# Side-chain substitutions in a minibinder against a Halanaerobium FeoA family protein

Target, a FeoA family protein from Halanaerobium: MQLQKKLSLKNIPENSEAEILYVPEHSLLAPLGLRKGKKIKILSSQAWNGPLVVEIEGRQIALAKDIAKDILVRHEVLTHAAI

Starting binder, 94 residues: SDEIDKLKKKAKMLAKIAKILKEQKKAVRKALKKAGPEKKKKLLAILKNGKAAIKEGKDSLKEMAKKVKDKDLLKKIRKYINIYDIIYKNFLNQ

Every structure and binding outcome described here was predicted by computation, and none was measured.

The site included a hydrophobic patch formed by target Leu28, Pro31 and Leu32, a segment from Ser44 to Val53 whose loop carried Trp48, and a strand from Gln60 to Leu63 that led through Ala64 into a helix beginning at Lys65. Binder helix 1 lay mainly against the Ser44 segment and the strand, while helix 2 ran from the hydrophobic patch past Ala64 to Trp48. Each mutant was compared with its parent, the best design at that point.

## Helix 2 and the surface around target Ala64 and Leu28

The substitution p.Ala52Ile was predicted to outperform the starting design. Binder Ala52 had only grazed target Ala64, whereas isoleucine packed against it. The larger, branched side chain probably filled space that a methyl group left open. This mutant became the parent.

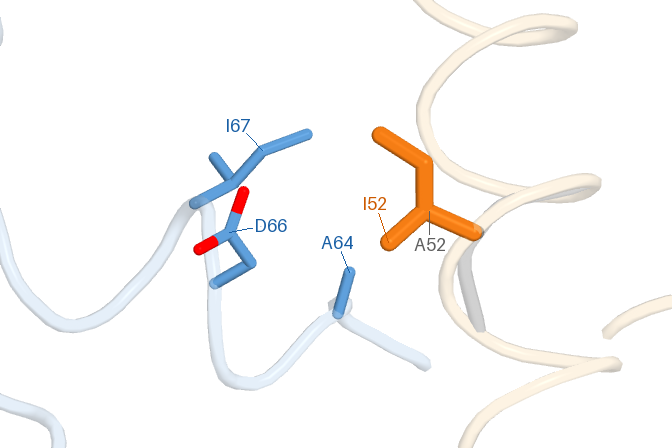
The p.Ala52Ile substitution near target Ala64, Asp66 and Ile67, with the old side chain in gray, the new one in orange and target residues in blue. Here and below, any dashes link polar atoms that lie close in one sampled model; the discussion ignores those that don't recur across predictions.

As a result of p.Lys42Arg + p.Ile46Thr, predicted affinity decreased. Binder Lys42 had rested against target Leu28 and Pro31, and Ile46 against Pro31 and Leu32. Arg42 merely brushed Leu28, while Thr46 packed against Leu28 and hydrogen-bonded to its backbone. Poorer coverage of the hydrophobic patch may have outweighed the contacts gained by binder Gln24 with target Leu32 and binder Ser60 with target Trp48. Neither substitution was kept.

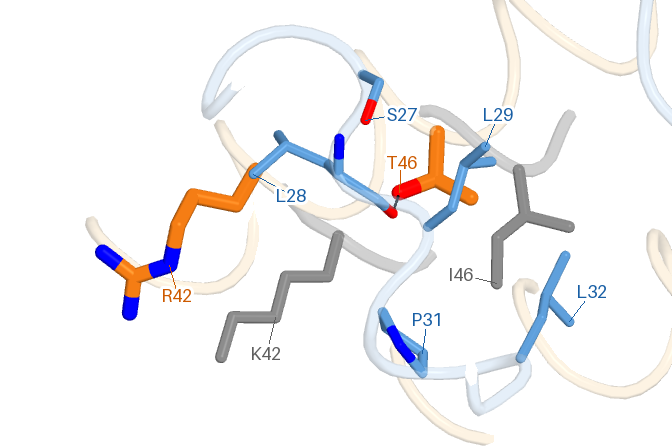
Binder p.Lys42Arg + p.Ile46Thr beside target Leu28, Pro31 and Leu32.

The p.Leu7His + p.Lys16Arg + p.Lys42Met + p.Ala53Leu form was predicted to grip the target far less tightly. In the parent, Leu7 contacted target Trp48, Lys16 hydrogen-bonded to target Gln60, Lys42 covered target Leu28 and Pro31, and Ala53 sat against target Ala64. The mutant could not be placed reliably, so its contacts were unknown. Leucine may have been too bulky at position 53, but its effect was not isolated. The parent was retained.

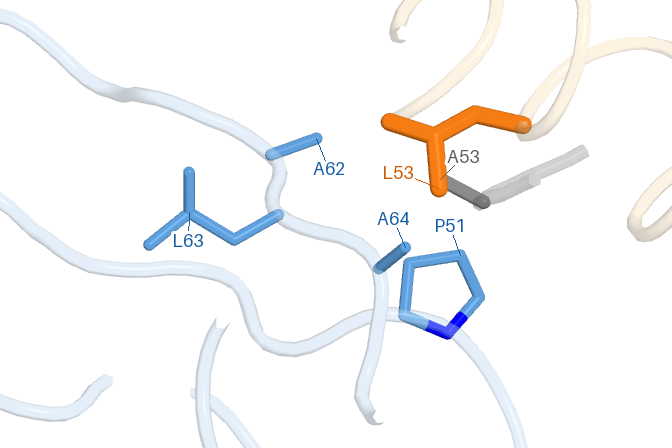
Binder p.Ala53Leu with target Pro51, Ala62, Leu63 and Ala64.

The modelled grip of the p.Leu14Arg + p.Ala53Tyr mutant was much looser than the parent's. Binder Leu14, on helix 1, had packed against target Pro51, and binder Ala53 against target Ala64. No dependable binding arrangement emerged for the mutant. A charge in a nonpolar contact, a large ring in place of a methyl group, or both could have been responsible, and the pair was dropped.

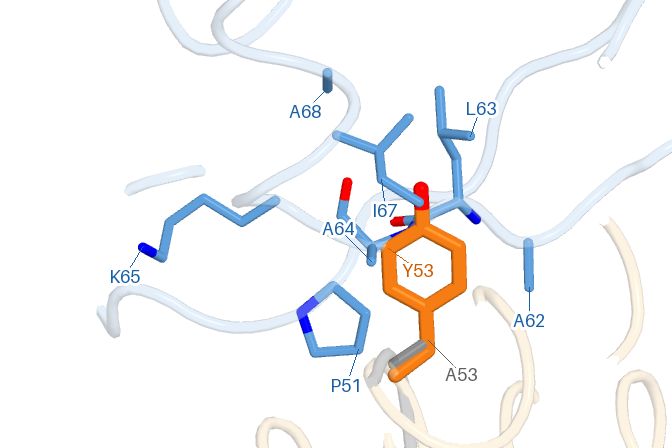
Binder p.Ala53Tyr, overlaid on the parent's pose, near target Pro51, Ala62, Leu63 and Ala64.

The substitution p.Lys41Leu roughly matched the parent in predicted binding. Lysine and leucine alike made only glancing contact with target Leu28, suggesting that this helix 2 position was too peripheral for added hydrophobicity to help. Binder Lys41 stayed.

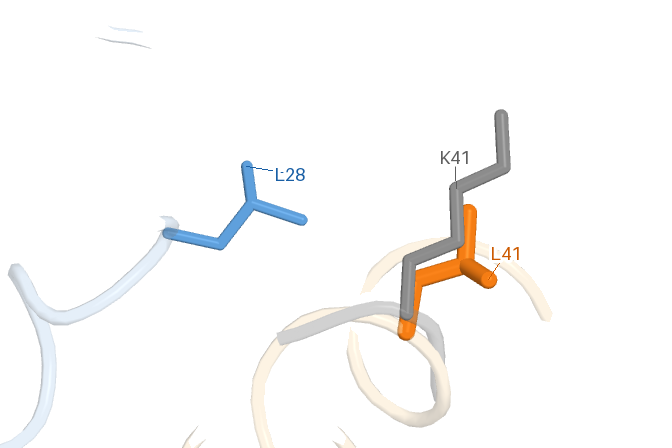
Binder p.Lys41Leu beside target Leu28.

## The target helix at Lys65 and the flanking contacts

With p.Glu56Tyr, computed affinity fell sharply. Binder Glu56, on helix 2, had packed against target Ala64 and Lys65 and hydrogen-bonded to the backbone of Lys65 and Asp66, whereas the tyrosine mutant had no reliable placement. The first turn of a helix exposes backbone NH groups, which suit a negatively charged carboxylate. Glutamate probably capped the target helix in this way, a role that a bulky, neutral ring would fill poorly. Glu56 was retained.

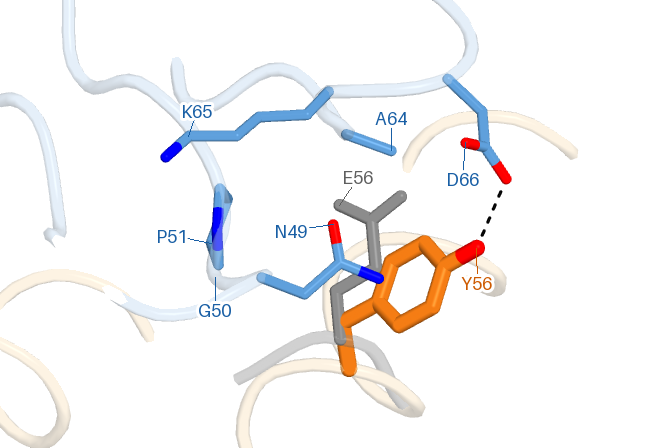
Binder p.Glu56Tyr with target Gly50, Ala64, Lys65 and Asp66.

The p.Gln24Met + p.Asn49Gln form was predicted to hold the target more tightly. On helix 2, Gln49 preserved the asparagine's hydrogen bonds to the backbone of target Ala62 and Ala64, and it packed against Leu29 and Leu63 where asparagine had met Leu63 and Ile67. On helix 1, Met24 gave up the glutamine's hydrogen bond to the target Ala62 backbone and made no persistent contact. Binder Lys42 also lost its packing against target Leu28. The longer reach of Gln49 was a plausible source of the gain, although it was not tested alone. Both substitutions were carried forward.

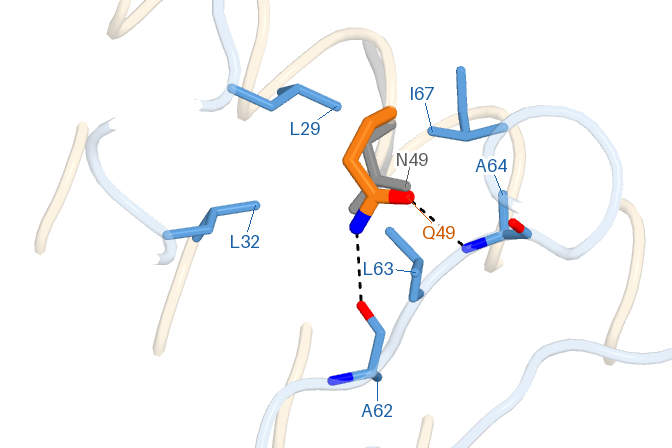
Binder p.Asn49Gln among target Leu29, Ala62, Leu63, Ala64 and Ile67.

For p.Lys40Arg + p.Lys42Glu, the modelled grip was tighter than before. Neither lysine nor arginine at binder position 40 engaged the target consistently, and Glu42 rested against target Pro31 just as Lys42 had, despite the reversed charge. The contacts did not explain the gain. This mutant became the parent.

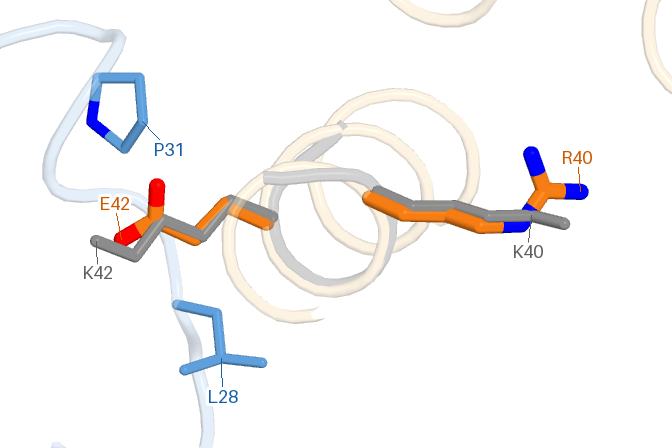
Binder p.Lys40Arg + p.Lys42Glu with target Leu28 and Pro31.

## Contacts along both binder helices

The set p.Lys16Gly + p.Ile17Glu + p.Glu42Leu + p.Lys67Arg was predicted to underperform the parent by a wide margin. Binder Lys16 had hydrogen-bonded to target Gln60, and Ile17 had packed against target Gln46, Pro51 and Val53. Binder Glu42 and Lys67 had contacted target Pro31 and Trp48, respectively. The mutant's position on the target was uncertain. Glu17 may have forced a charge into a largely nonpolar contact, and Gly16 may have destabilized helix 1 as well as removing a hydrogen-bond donor. The set was discarded.

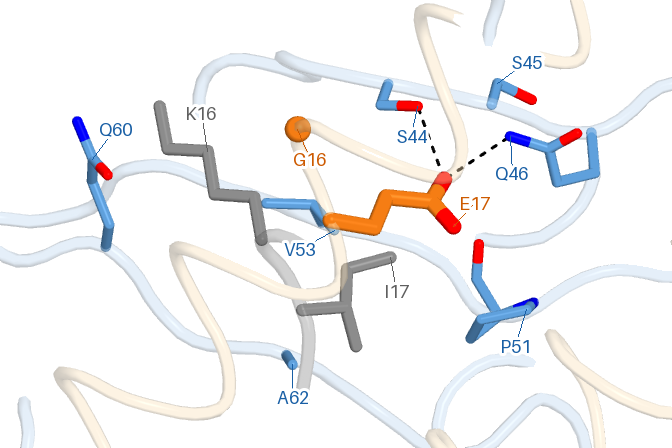
Binder p.Lys16Gly + p.Ile17Glu near target Gln46, Pro51, Val53 and Gln60.

As a result of p.Glu42Lys + p.Ala45Tyr + p.Gln49Glu + p.Glu56Tyr, expected affinity dropped steeply. In the parent, Glu42 and Ala45 lay against target Pro31 and Leu28, while Gln49 and Glu56 bonded to the target backbone between Ala62 and Asp66. No trustworthy complex was obtained for the mutant. Tyr56 had been very unfavorable alone and might have sufficed here, although the loss of the amide's donor group at position 49 could have contributed. The parent was unchanged.

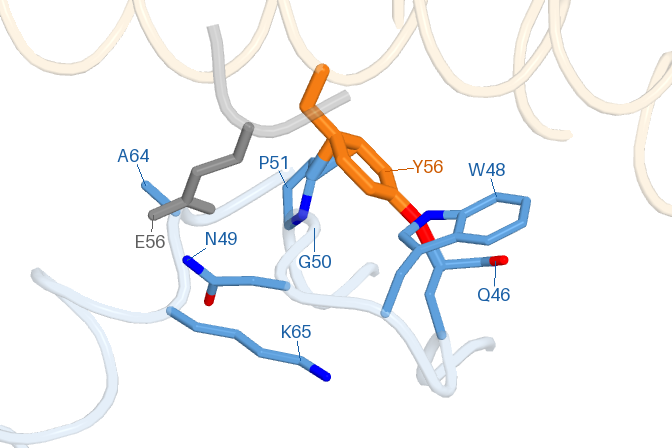
Binder p.Glu56Tyr with target Trp48, Gly50, Ala64 and Lys65.

The p.Met13Ile + p.Met24Glu form was predicted to grip about as tightly as the parent. Binder Ile13 reproduced the methionine's packing against target Ser44 and Gln46. Binder Glu24 only skimmed target Leu32 and Ile61, where Met24 had made no lasting contact. These helix 1 substitutions apparently left the interface much as it was, and neither was adopted.

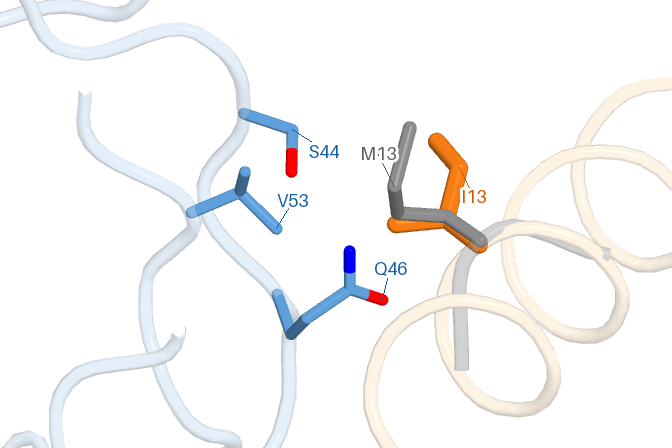
Binder p.Met13Ile beside target Ser44, Gln46 and Val53.

The computed grip of the p.Met13Arg + p.Leu14Phe + p.Leu21Ile + p.Glu63Arg mutant was tighter than the parent's. Binder Arg13 kept the methionine's contact with target Ser44, lost that with Gln46, and formed a salt bridge to target Glu14 and a hydrogen bond to the Ser45 backbone. Binder Lys10 lost those same polar interactions, so arginine effectively took them over. Binder Phe14 packed against target Gln46 but, unlike leucine, not against Pro51.

Binder Ile21 and Arg63 maintained their predecessors' contacts with target Ala62 and Trp48, respectively, and the unchanged Ile20 gained packing against target Gln60 and Ile61. Helix 1 may have settled more favorably on the target strand, but no single substitution could be credited. All four were carried forward.

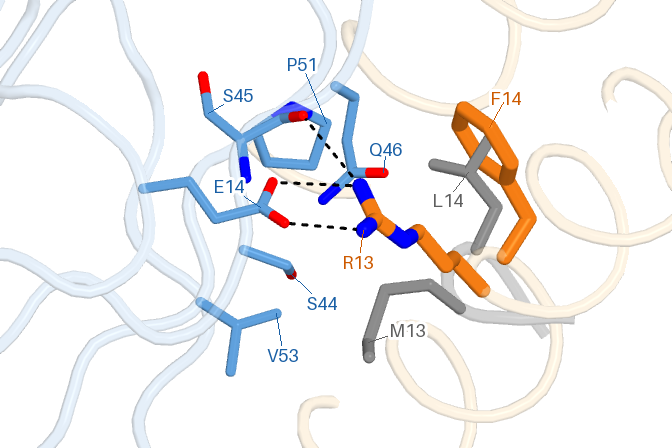
Binder p.Met13Arg + p.Leu14Phe with target Glu14, Ser44, Ser45, Gln46 and Pro51.

## Positions facing target Gln46, Pro31 and Lys65

The set p.Phe14Tyr + p.Ile17Val + p.Glu56Lys + p.Gly57Asn fell far short of the parent in predicted binding. Binder Phe14 and Ile17 had packed around target Gln46, Glu56 had bonded to the backbone of target Lys65 and Asp66, and Gly57 had lightly touched target Pro51. The mutant could not be positioned with confidence. Lys56 would place a positive charge where backbone NH groups favor an acceptor, though reduced packing from Val17 or crowding from Asn57 could also have mattered. None was kept.

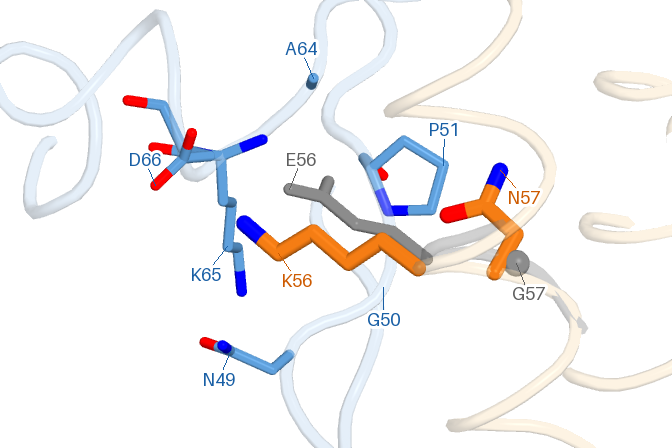
Binder p.Glu56Lys + p.Gly57Asn, overlaid on the parent's pose, near target Pro51, Ala64, Lys65 and Asp66.

With p.Phe14Asp + p.Glu42Gln + p.Ala45Val + p.Ile46Glu, predicted affinity decreased greatly. Binder Phe14 had contacted target Gln46, while Glu42, Ala45 and Ile46 together covered target Leu28, Pro31 and Leu32. The mutant's contacts could not be assigned reliably. A carboxylate at position 46 would suit that nonpolar patch poorly, consistent with the earlier Thr46 mutant, but neither replacement was tested alone. The parent was retained.

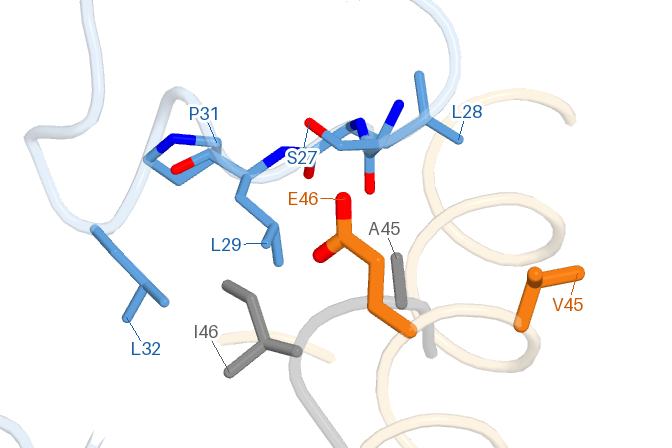
Binder p.Ala45Val + p.Ile46Glu, overlaid on the parent's pose, beside target Leu28, Pro31 and Leu32.

The p.Lys41Leu + p.Glu56Asp form was predicted to hold the target far less tightly. Binder Leu41, like lysine, only grazed target Leu28. Binder Asp56 still packed against target Ala64 and Lys65 and bonded to the Lys65 backbone, but the hydrogen bond to Asp66 was gone. Binder Ile20, Gln49 and Ser60 lost contacts with target Ala62, Ile67 and Ala47, respectively, while binder Lys10 gained contact with target Trp48. Because p.Lys41Leu had been neutral in an earlier parent, aspartate was the likely cause: it kept the charge but, being a methylene shorter, apparently lacked the reach. The pair was dropped.

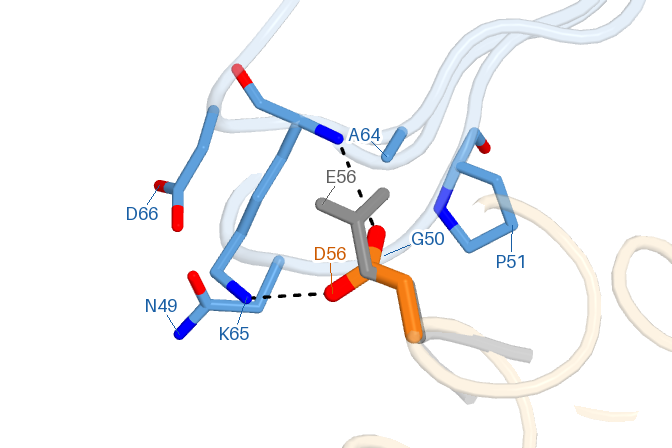
Binder p.Glu56Asp with target Ala64, Lys65 and Asp66.

For p.Phe14Trp + p.Glu42Leu + p.Ile52Gln + p.Glu56Ala, the modelled grip was much looser than before. In the parent, Phe14, Glu42 and Ile52 packed against target Gln46, Pro31 and Ala64, respectively, and Glu56 bonded to the start of the target helix. The mutant's binding geometry was unresolved. An alanine side chain cannot form those hydrogen bonds, and Gln52 replaced a favorable nonpolar residue with a polar one, so either could have contributed. The set was not adopted.

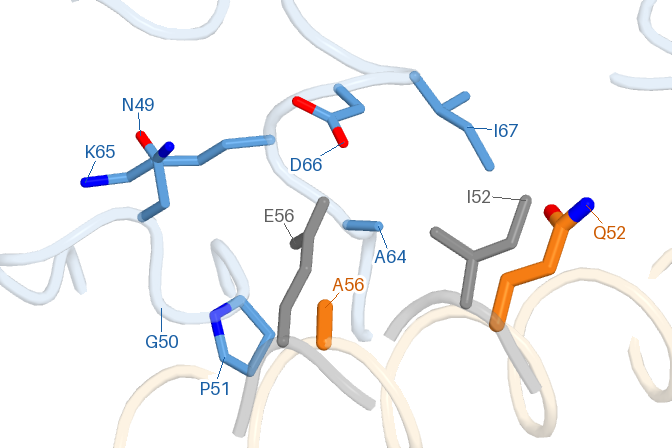
Binder p.Ile52Gln + p.Glu56Ala near target Ala64, Lys65, Asp66 and Ile67.

## The whole interface

The best design carried p.Met13Arg + p.Leu14Phe + p.Leu21Ile + p.Gln24Met + p.Lys40Arg + p.Lys42Glu + p.Asn49Gln + p.Ala52Ile + p.Glu63Arg. It was predicted to bind far better than the starting design, and its interface was modelled with confidence.

Final binder: SDEIDKLKKKAKRFAKIAKIIKEMKKAVRKALKKAGPEKRKELLAILKQGKIAIKEGKDSLKRMAKKVKDKDLLKKIRKYINIYDIIYKNFLNQ

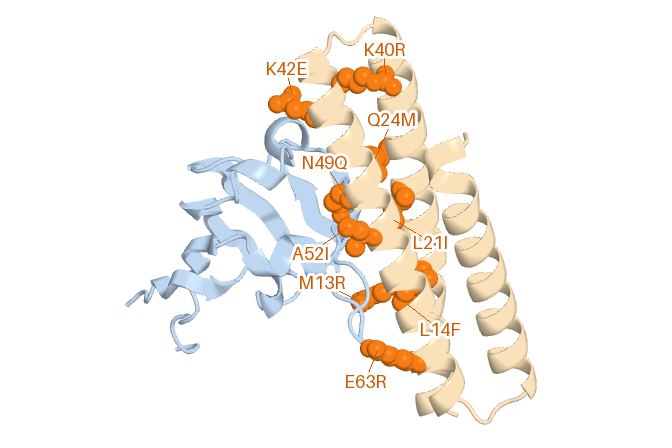
The whole final complex, with the target in pale blue, the binder in pale orange and the side chains that differ from the start as orange spheres.

On binder helix 2, the predictions favored polar side chains able to reach the target backbone. The clearest case was glutamate at position 56, facing target Lys65 and Asp66; glutamine at 49, bonded to target Ala62 and Ala64, was favored as part of a pair. Nonpolar packing surrounded them, with isoleucine preferred over alanine at 52, a small residue at 53 against target Ala64, and Ala45 and Ile46 on the target's hydrophobic patch. Farther along, the long side chains of binder Arg63, Met64 and Lys67 lay against target Trp48.

On helix 1, where substitutions were tested only in combination, the favored arrangement placed Arg13 by target Glu14, Lys16 by target Gln60, and hydrophobic residues at 14, 17, 20 and 21 across target Gln46, Pro51, Val53 and Ala62.

The predictions argued most strongly against replacing binder Glu56, even with aspartate. Less directly, they disfavored bulk at position 53, charge at 14 or 17, and polar residues at 46, while added hydrophobicity at the peripheral position 41 offered no predicted benefit.